The target was a bacterial mRNA interferase of the RelE/StbE family, the toxin of a type II toxin-antitoxin system. The site spanned a strand near its N terminus and the adjoining helices, where hydrophobic side chains lay among positively charged ones.

Target sequence: MWSVDYSAEALRTLARMDRAVAKRLRGKILALARNPLVPNNNVKKLAGIEGYRLRVGDWRIIYTLRHEVLTVVVVRVGHRREIYQ

The binder was a nanobody of 124 residues, which began as: QVQLVESGGGLVQAGGSLRLSCAASGFTSSIIFMAWFRRAPGKEREFVAAINAARGSTFYTDSVKGRFTISRDHAKNTVSLQMNSLRPEDTAVYYCAALGPYDDSDGDGLFQYWGQGTRVTVSA

The two are predicted to dock like this:
């Protein structure tokens, strides 16, 4: 099982958002971290930048993997429209 | 079974300092994050500070940066919040919170486990 860490931006977003949504995203992040290398239809590797996107309904979780310390780093969380800028 | 117990709240004059403590017990697995939230009268609970339990990195809401310091004692499974240069708007009930590695609680929000809170009153 991999550890989880959060960027400052991701942590603030999750801490401020609607609590029911945050709980749902928390569960998916923790489930991902149990085995982040297993194929997952809700995960895509990002083009042109380092990282991955986990889809949860209308929400997107951008994360990176730090293999040397077995850590999933949640970089950004946002609604599907807003996460593209 | 999982318990968070806050202490150190009280009454202090503006410009003063307080140190809050939170003792964590009953965890069967490693804690990922510990945090402080606060709820001012008539307002929603808001994020104050967090610390990554393993890496020690810290995060603060903008209004407390430079005044508040979160720290952790691994051996005692405690987290502290040093609050300096206190202002009347810091008056609130302060809650300790924790995030574990498994989604095994019914708590809403990012953080799964919550203490009962400790009251901080800052007088002008």
């Amino acid at each position: 099982m991999w550890s989880v860490d959060y960027s400052a931006e991701a942590l603030r977003t999750l801490a401020r958002m609607d609590r029911a949504v945050a709980k749902r995203l928390r569960g998916k992040i923790l489930a991902l971290a149990r085995n982040p290398l297993v194929p997952n239809n809700n995960v895509k590797k990002l083009a042109g930048i380092e990282g991955y996107r986990l889809r949860v309904g209308d929400w997107r979780i951008i994360y990176t993997l730090r293999h040397e310390v077995l850590t999933v780093v949640v970089v950004r969380v946002g609604h599907r429209r807003e996460i593209y800028q | 079974q999982v318990q968070l117990v806050e202490s150190g709240g009280g009454l202090v004059q503006a410009g003063g300092s307080l140190r809050l403590s939170c003792a964590a017990s009953g965890f069967t697995s490693s804690i990922i994050f510990m945090a402080w939230f606060r709820r001012a009268p008539g307002k929603e609970r808001e994020f104050v500070a967090a610390i990554n339990a393993a890496r020690g990195s810290t995060f603060y809401t903008d209004s407390v940066k430079g005044r508040f310091t979160i720290s952790r004692d691994h051996a005692k499974n405690t987290v502290s919040l040093q609050m300096n240069s206190l202002r009347p708007e810091d008056t609130a009930v302060y809650y300790c919170a924790a995030l574990g590695p498994y989604d095994d609680s019914d708590g809403d929000g990012l953080f799964q486990y919550w203490g009962q809170g400790t009251r901080v009153t800052v007088s002008a």

All structures and effects on binding were computed rather than measured, and they may be mistaken. Each round altered the baseline, meaning the best design so far, and mutations were carried forward only where stated. Numbering runs sequentially along each chain instead of following an antibody scheme. Target residues are labelled as such; all others belong to the binder's framework or its three binding loops, CDR1 to CDR3.

## Round 1: position 106

The CDR3 mutation p.Asp106Trp scored far below the baseline. Asp106 had shared a backbone hydrogen bond with target Lys23, whereas the variant could not be placed reliably. A bulky indole may have been hard to accommodate in this loop.

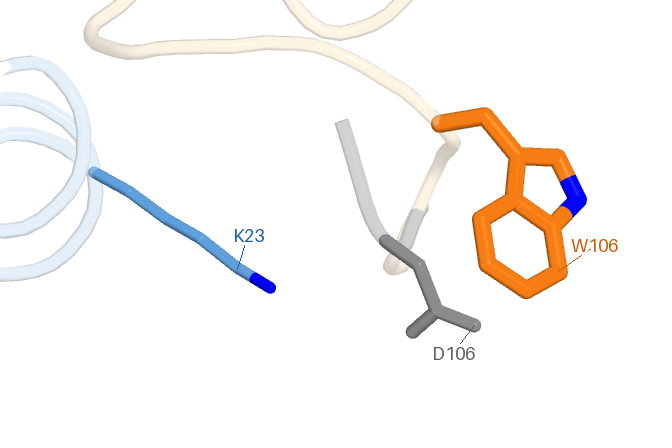
The p.Asp106Trp variant is laid onto the earlier pose, with the old side chain gray, the new one orange and target Lys23 blue. The close-ups each come from a single predicted structure, whose polar contacts are dashed; the discussion ignores those that don't recur across predictions.

## Round 2: position 59

In CDR2, p.Phe59Val scored above the baseline and was kept. Phenylalanine had rested against target Ala8 and Leu11; valine retained both and added target Arg12. The smaller hydrophobic side chain may have let the binder settle more comfortably against the helix.

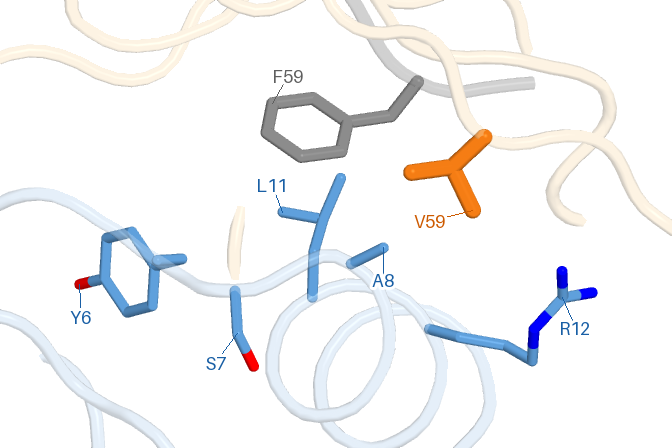
The mutation p.Phe59Val is shown with target Ala8, Leu11 and Arg12.

## Round 3: position 111

With p.Phe111Thr in CDR3, the design scored far below the baseline. Phe111 had made a backbone hydrogen bond to target Arg26, and no dependable pose emerged with threonine. Since threonine offers the same backbone groups, the ring probably mattered for packing or loop shape.

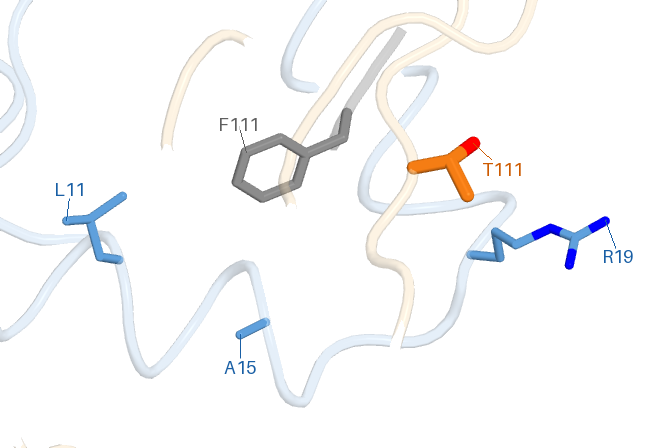
Target Leu11, Ala15 and Arg19 appear beside p.Phe111Thr.

## Round 4: position 105

The mutation p.Ser105Glu scored far below the baseline. This CDR3 serine had grazed target Lys23 and Arg26, while glutamate only brushed the lysine and formed no salt bridge. Such faint contacts did not explain so large a drop.

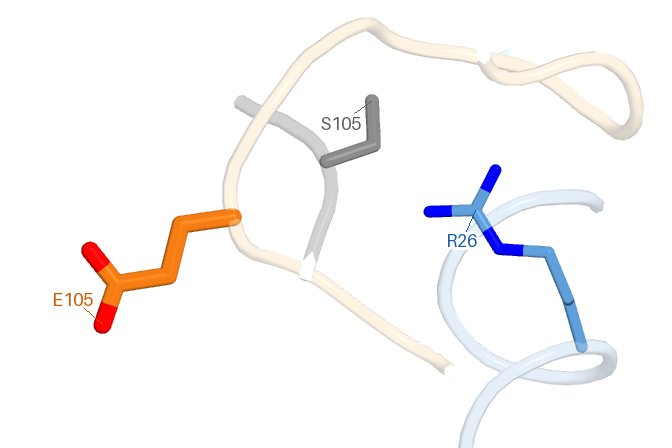
The mutation p.Ser105Glu is drawn with target Arg26.

## Round 5: positions 32 and 109

Together, p.Ile32Asp in CDR1 and p.Gly109Gln in CDR3 scored far below the baseline. Ile32 had leaned on target Val4, and Gly109 had made backbone hydrogen bonds to target Arg19 and Arg26. The variant's placement was uncertain. Either a charge beside a hydrophobic residue or the loss of glycine's flexibility could have been responsible.

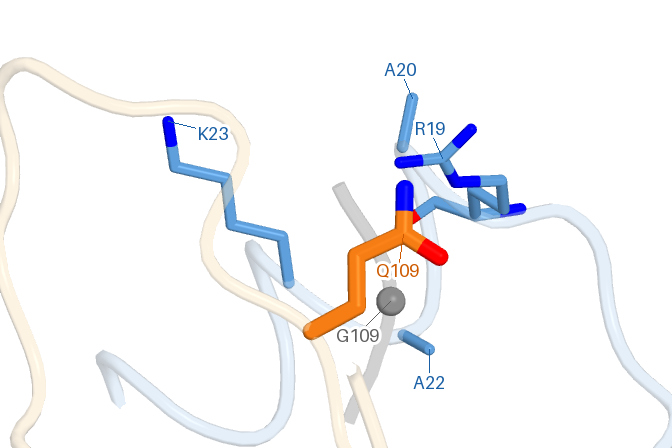
This view shows p.Gly109Gln with target Arg19, Ala22 and Lys23.

## Round 6: position 108

Introducing p.Asp108Pro into CDR3 left the design scoring far below the baseline. Aspartate had lain against target Arg19, which proline scarcely reached. The binder shifted, and framework Phe47 traded target Ala15 for target Ala8. Proline both removes a charge and restricts the backbone, and either effect may have hurt.

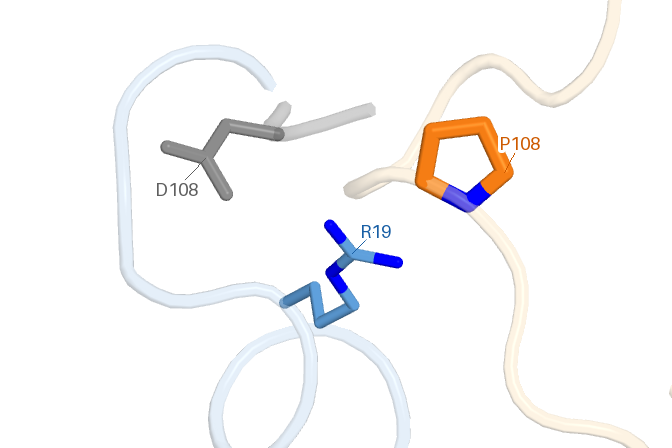
The mutation p.Asp108Pro appears with target Arg19, the old binder laid onto the new pose.

## Round 7: position 33

The CDR1 mutation p.Phe33Ile scored below the baseline. Phenylalanine had touched both target Tyr6 and Leu11, but isoleucine kept only the tyrosine. Both side chains are hydrophobic, so a flat ring seemed to fit here better than a branched chain.

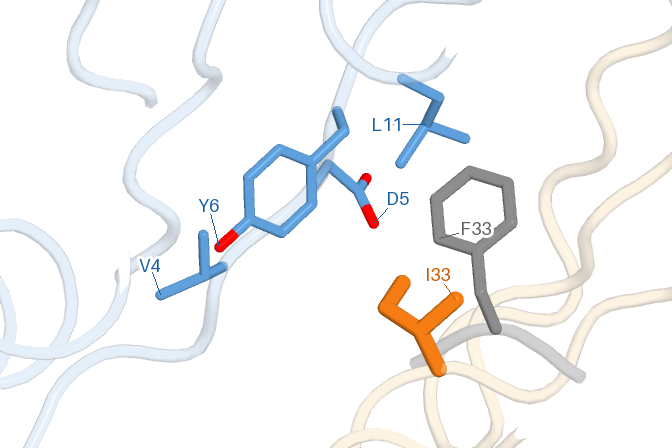
Target Val4, Asp5, Tyr6 and Leu11 are drawn with p.Phe33Ile.

## Round 8: positions 102 and 105

The CDR3 pair p.Tyr102Val and p.Ser105Glu scored far below the baseline. Position 102 skimmed target Leu30 before and after, while Glu105 gained a backbone hydrogen bond to target Lys23. These contacts offered little explanation. Glu105 had already been costly alone, so valine's contribution remained unclear.

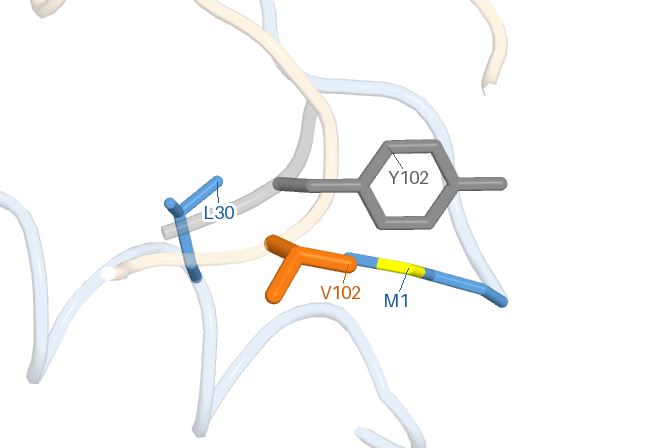
The mutation p.Tyr102Val is shown with target Met1 and Leu30.

## Round 9: position 33

With p.Phe33Tyr, the design scored above the baseline and replaced it. The CDR1 ring stayed against target Tyr6, lost its contact with target Leu11 and gained a hydrogen bond to the backbone of target Tyr6, presumably through the new hydroxyl. In CDR2, Asn52 gained a hydrogen bond to target Ser3, and Arg55 reached target Val69 and Thr71. The benefit may have come from this broader engagement of the strands.

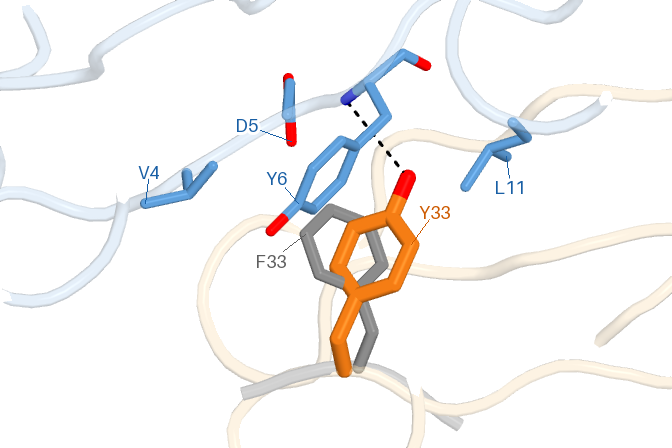
The mutation p.Phe33Tyr appears with target Asp5, Tyr6 and Leu11, the old binder laid onto the new pose.

## Round 10: positions 50 and 55

Combining p.Ala50Val and p.Arg55Lys in CDR2 gave a design that scored below the baseline. Position 50 remained in marginal contact with target Leu11. Lysine preserved the salt bridge to target Asp5 but lost arginine's packing against target Ser3, Val69 and Thr71, and lay near the positive target Arg66. That suggested arginine supplied more than charge, although neither mutation was tested alone.

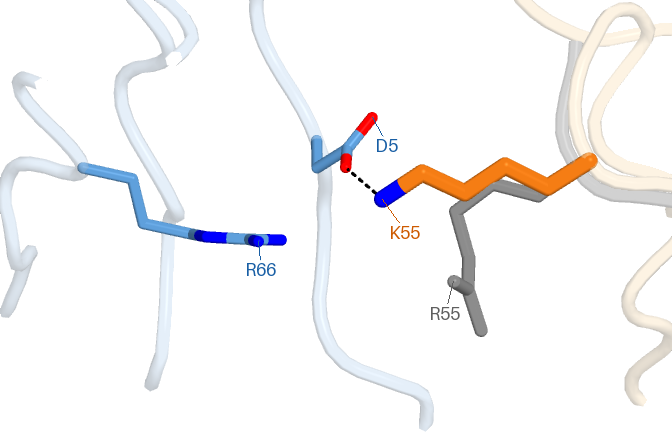
Target Asp5 and Arg66 accompany p.Arg55Lys, with the old binder laid onto the new pose.

## Round 11: position 112

Late in CDR3, p.Gln112Asp scored far below the baseline. Glutamine had pressed against target Arg26, which the shorter aspartate hardly met. That arginine also lost its salt bridge with Asp103 and its backbone hydrogen bonds with Gly107 and Gly109. Despite its complementary charge, aspartate apparently disturbed an existing network.

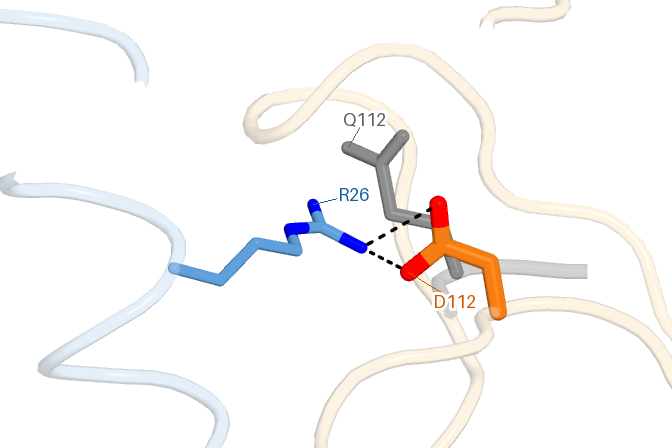
The mutation p.Gln112Asp is drawn beside target Arg26.

## Round 12: positions 33 and 53

The pair p.Tyr33Phe in CDR1 and p.Ala53Val in CDR2 scored below the baseline. Phenylalanine regained target Leu11 but gave up the hydrogen bond to the backbone of target Tyr6. Neither residue at position 53 made a consistent target contact. The result agreed with round 9, though an indirect cost from valine remained possible.

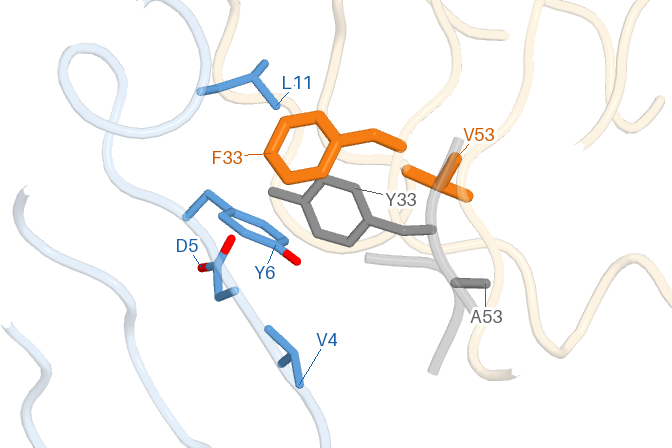
Both p.Tyr33Phe and p.Ala53Val are shown with target Val4, Asp5, Tyr6 and Leu11.

## Round 13: positions 50 and 103

A design carrying p.Ala50Met in CDR2 and p.Asp103Trp in CDR3 scored far below the baseline. Ala50 had lightly touched target Leu11, while Asp103 had formed a salt bridge with target Arg26 and rested on target Gly27. No convincing pose remained. The lost charge pair or crowding by either larger residue could have accounted for this.

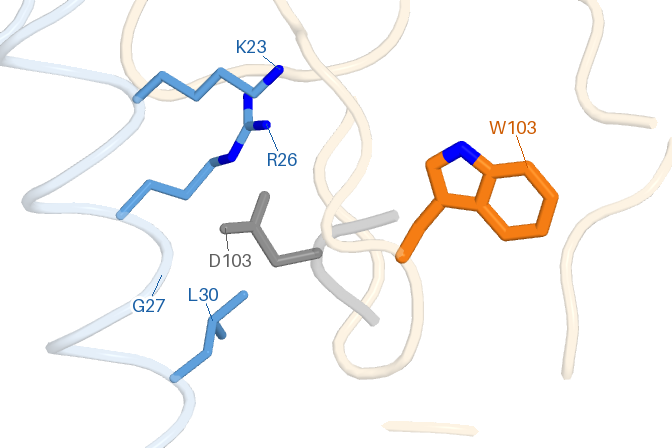
The mutation p.Asp103Trp appears with target Arg26 and Gly27, the variant laid onto the earlier pose.

## Round 14: positions 109 and 110

Together, the CDR3 mutations p.Gly109Asp and p.Leu110Phe scored above the baseline, and both were kept. Phe110 retained leucine's contacts with target Tyr6, Leu14 and Arg26 and added target Ala22. Both positions kept their backbone hydrogen bonds to target Arg26, although position 109 lost its bond to target Arg19, and Tyr33 its bond to target Tyr6. Fuller hydrophobic packing may have outweighed the losses, but the credit belonged to the pair.

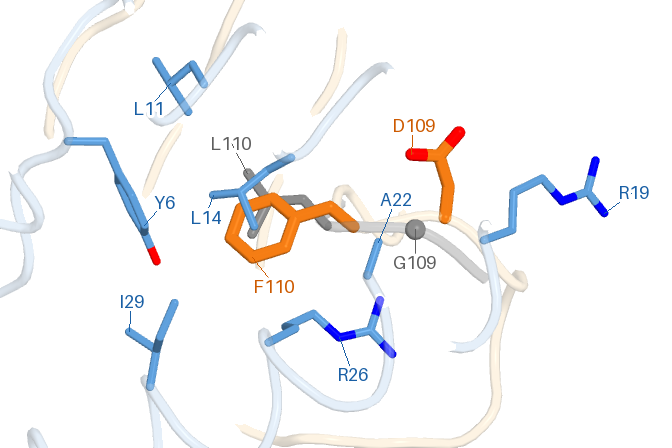
The mutations p.Gly109Asp and p.Leu110Phe are shown with target Tyr6, Leu14, Arg19, Ala22 and Arg26.

## Round 15: position 59

The CDR2 reversion p.Val59Phe scored far below the baseline. Valine had by then been sitting against target Ser7 and Ala8; phenylalanine met target Ala8, Leu11 and Arg12 in a shifted pose. In the framework, Phe37 lost target Ala15, and Arg45 approached the like-charged target Arg19. As in round 2, the smaller residue seemed to allow better overall seating.

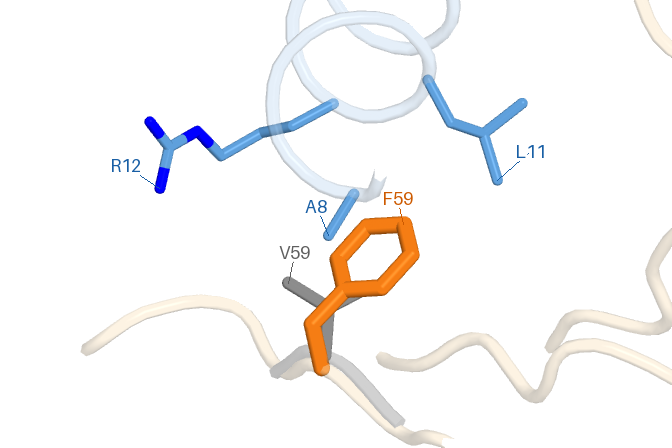
Target Ala8, Leu11 and Arg12 accompany p.Val59Phe, with the old binder laid onto the new pose.

## Round 16: position 106

With p.Asp106Glu, the design scored about level with the baseline, which stayed in place. This CDR3 aspartate no longer had a steady target partner, and glutamate merely grazed target Arg26. Keeping the charge at a peripheral position probably changed little.

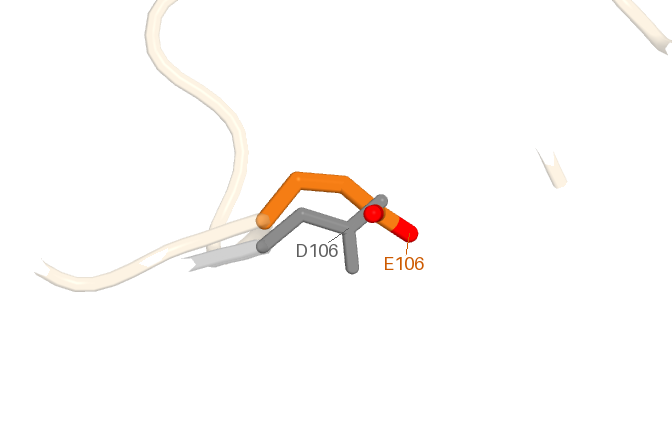
The mutation p.Asp106Glu is shown with no target residue near enough to draw.

## Round 17: positions 50 and 108

The combination of p.Ala50Ile in CDR2 and p.Asp108Glu in CDR3 scored far below the baseline. Ala50 had just reached target Leu11, and Asp108 had both packed against target Arg19 and formed a salt bridge with it. The variant had no reliable pose. The longer acid may have misaligned that pair, or isoleucine may have crowded its surroundings.

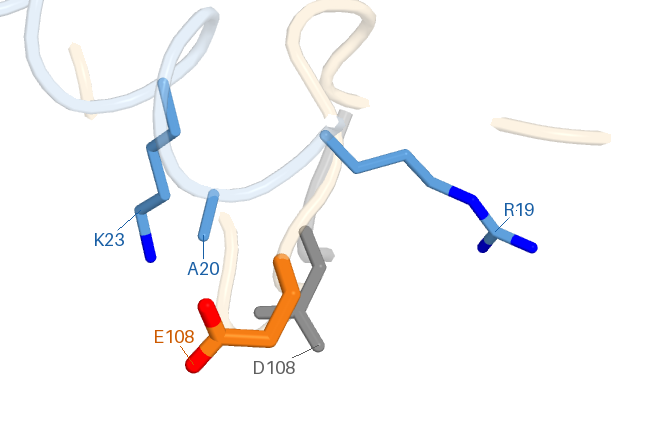
This view shows p.Asp108Glu with target Arg19, Ala20 and Lys23.

## Round 18: position 110

In CDR3, p.Phe110Glu scored far below the baseline. The ring had nestled among target Tyr6, Leu14, Ala22 and Arg26, whereas the glutamate variant could not be positioned with confidence. Putting a carboxylate into this largely hydrophobic patch probably cost more than the nearby arginine could repay.

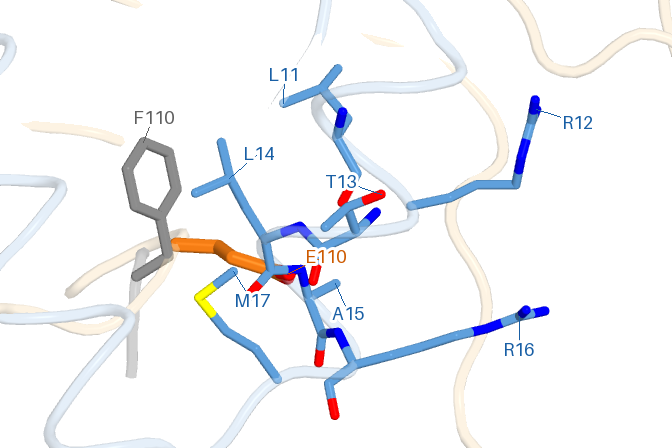
The p.Phe110Glu variant is laid onto the earlier pose, with target Leu11, Leu14 and Ala15 among the residues drawn.

## Round 19: position 105

The mutation p.Ser105Thr scored about the same as the baseline and was not adopted. Both residues made only glancing contact with target Lys23. This edge of CDR3 appeared to tolerate another small, neutral side chain, unlike the glutamate tried earlier.

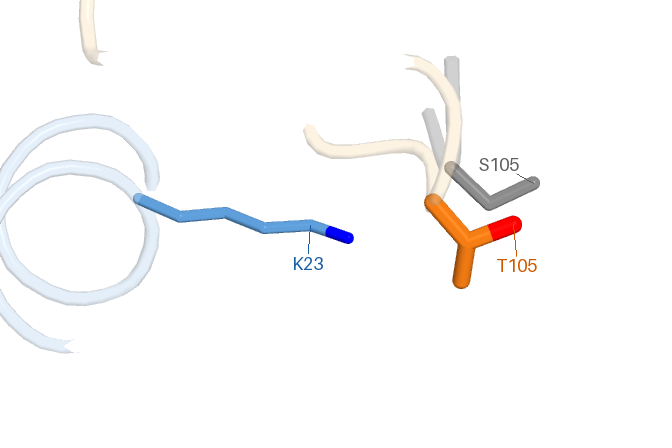
Target Lys23 is drawn beside p.Ser105Thr.

## The resulting design

The best design was that of round 14, carrying p.Phe33Tyr, p.Phe59Val, p.Gly109Asp and p.Leu110Phe. It scored far above the starting nanobody, and its interface was predicted with confidence.

Final sequence: QVQLVESGGGLVQAGGSLRLSCAASGFTSSIIYMAWFRRAPGKEREFVAAINAARGSTVYTDSVKGRFTISRDHAKNTVSLQMNSLRPEDTAVYYCAALGPYDDSDGDDFFQYWGQGTRVTVSA

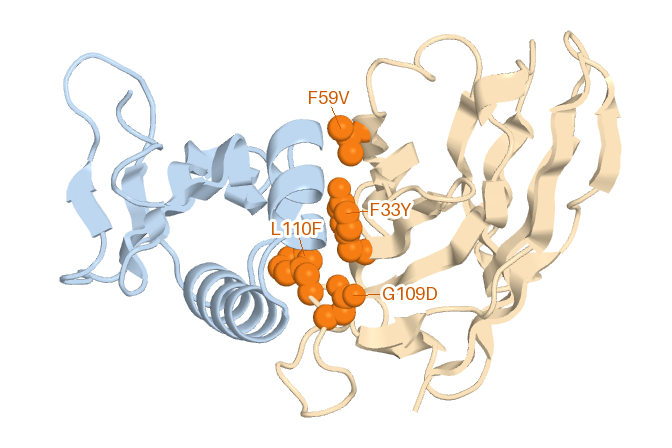
The whole final complex is shown with the target pale blue, the binder pale orange and the side chains that differ from the start as orange spheres.

## What the predictions favored

The predictions favored aromatic rings around target Tyr6, Leu11 and Leu14: tyrosine at 33, phenylalanine at 111, and phenylalanine at 110 in company with Asp109. Compact valine suited position 59, while framework Phe37 and Phe47, never varied, covered the neighboring helix.

Polar contacts surrounded this modelled core. Asn52, Arg55 and Ser57 converged on target Asp5, Asp108 paired with target Arg19, and target Arg26 was held by Asp103, Gln112 and the CDR3 backbone. Serine or threonine served at 105, and either acid at 106.

The predictions argued against removing the rings at 33, 110 or 111, placing large aromatics at 59 or 106, or putting proline at 108. Larger residues at 50 fared poorly, though always alongside another mutation. Although the site was rich in positive charge, new acids at 105, 110 and 112 all sharply worsened predicted binding. The favored binder kept its hydrophobic center intact and preserved the aspartates already paired with target arginines.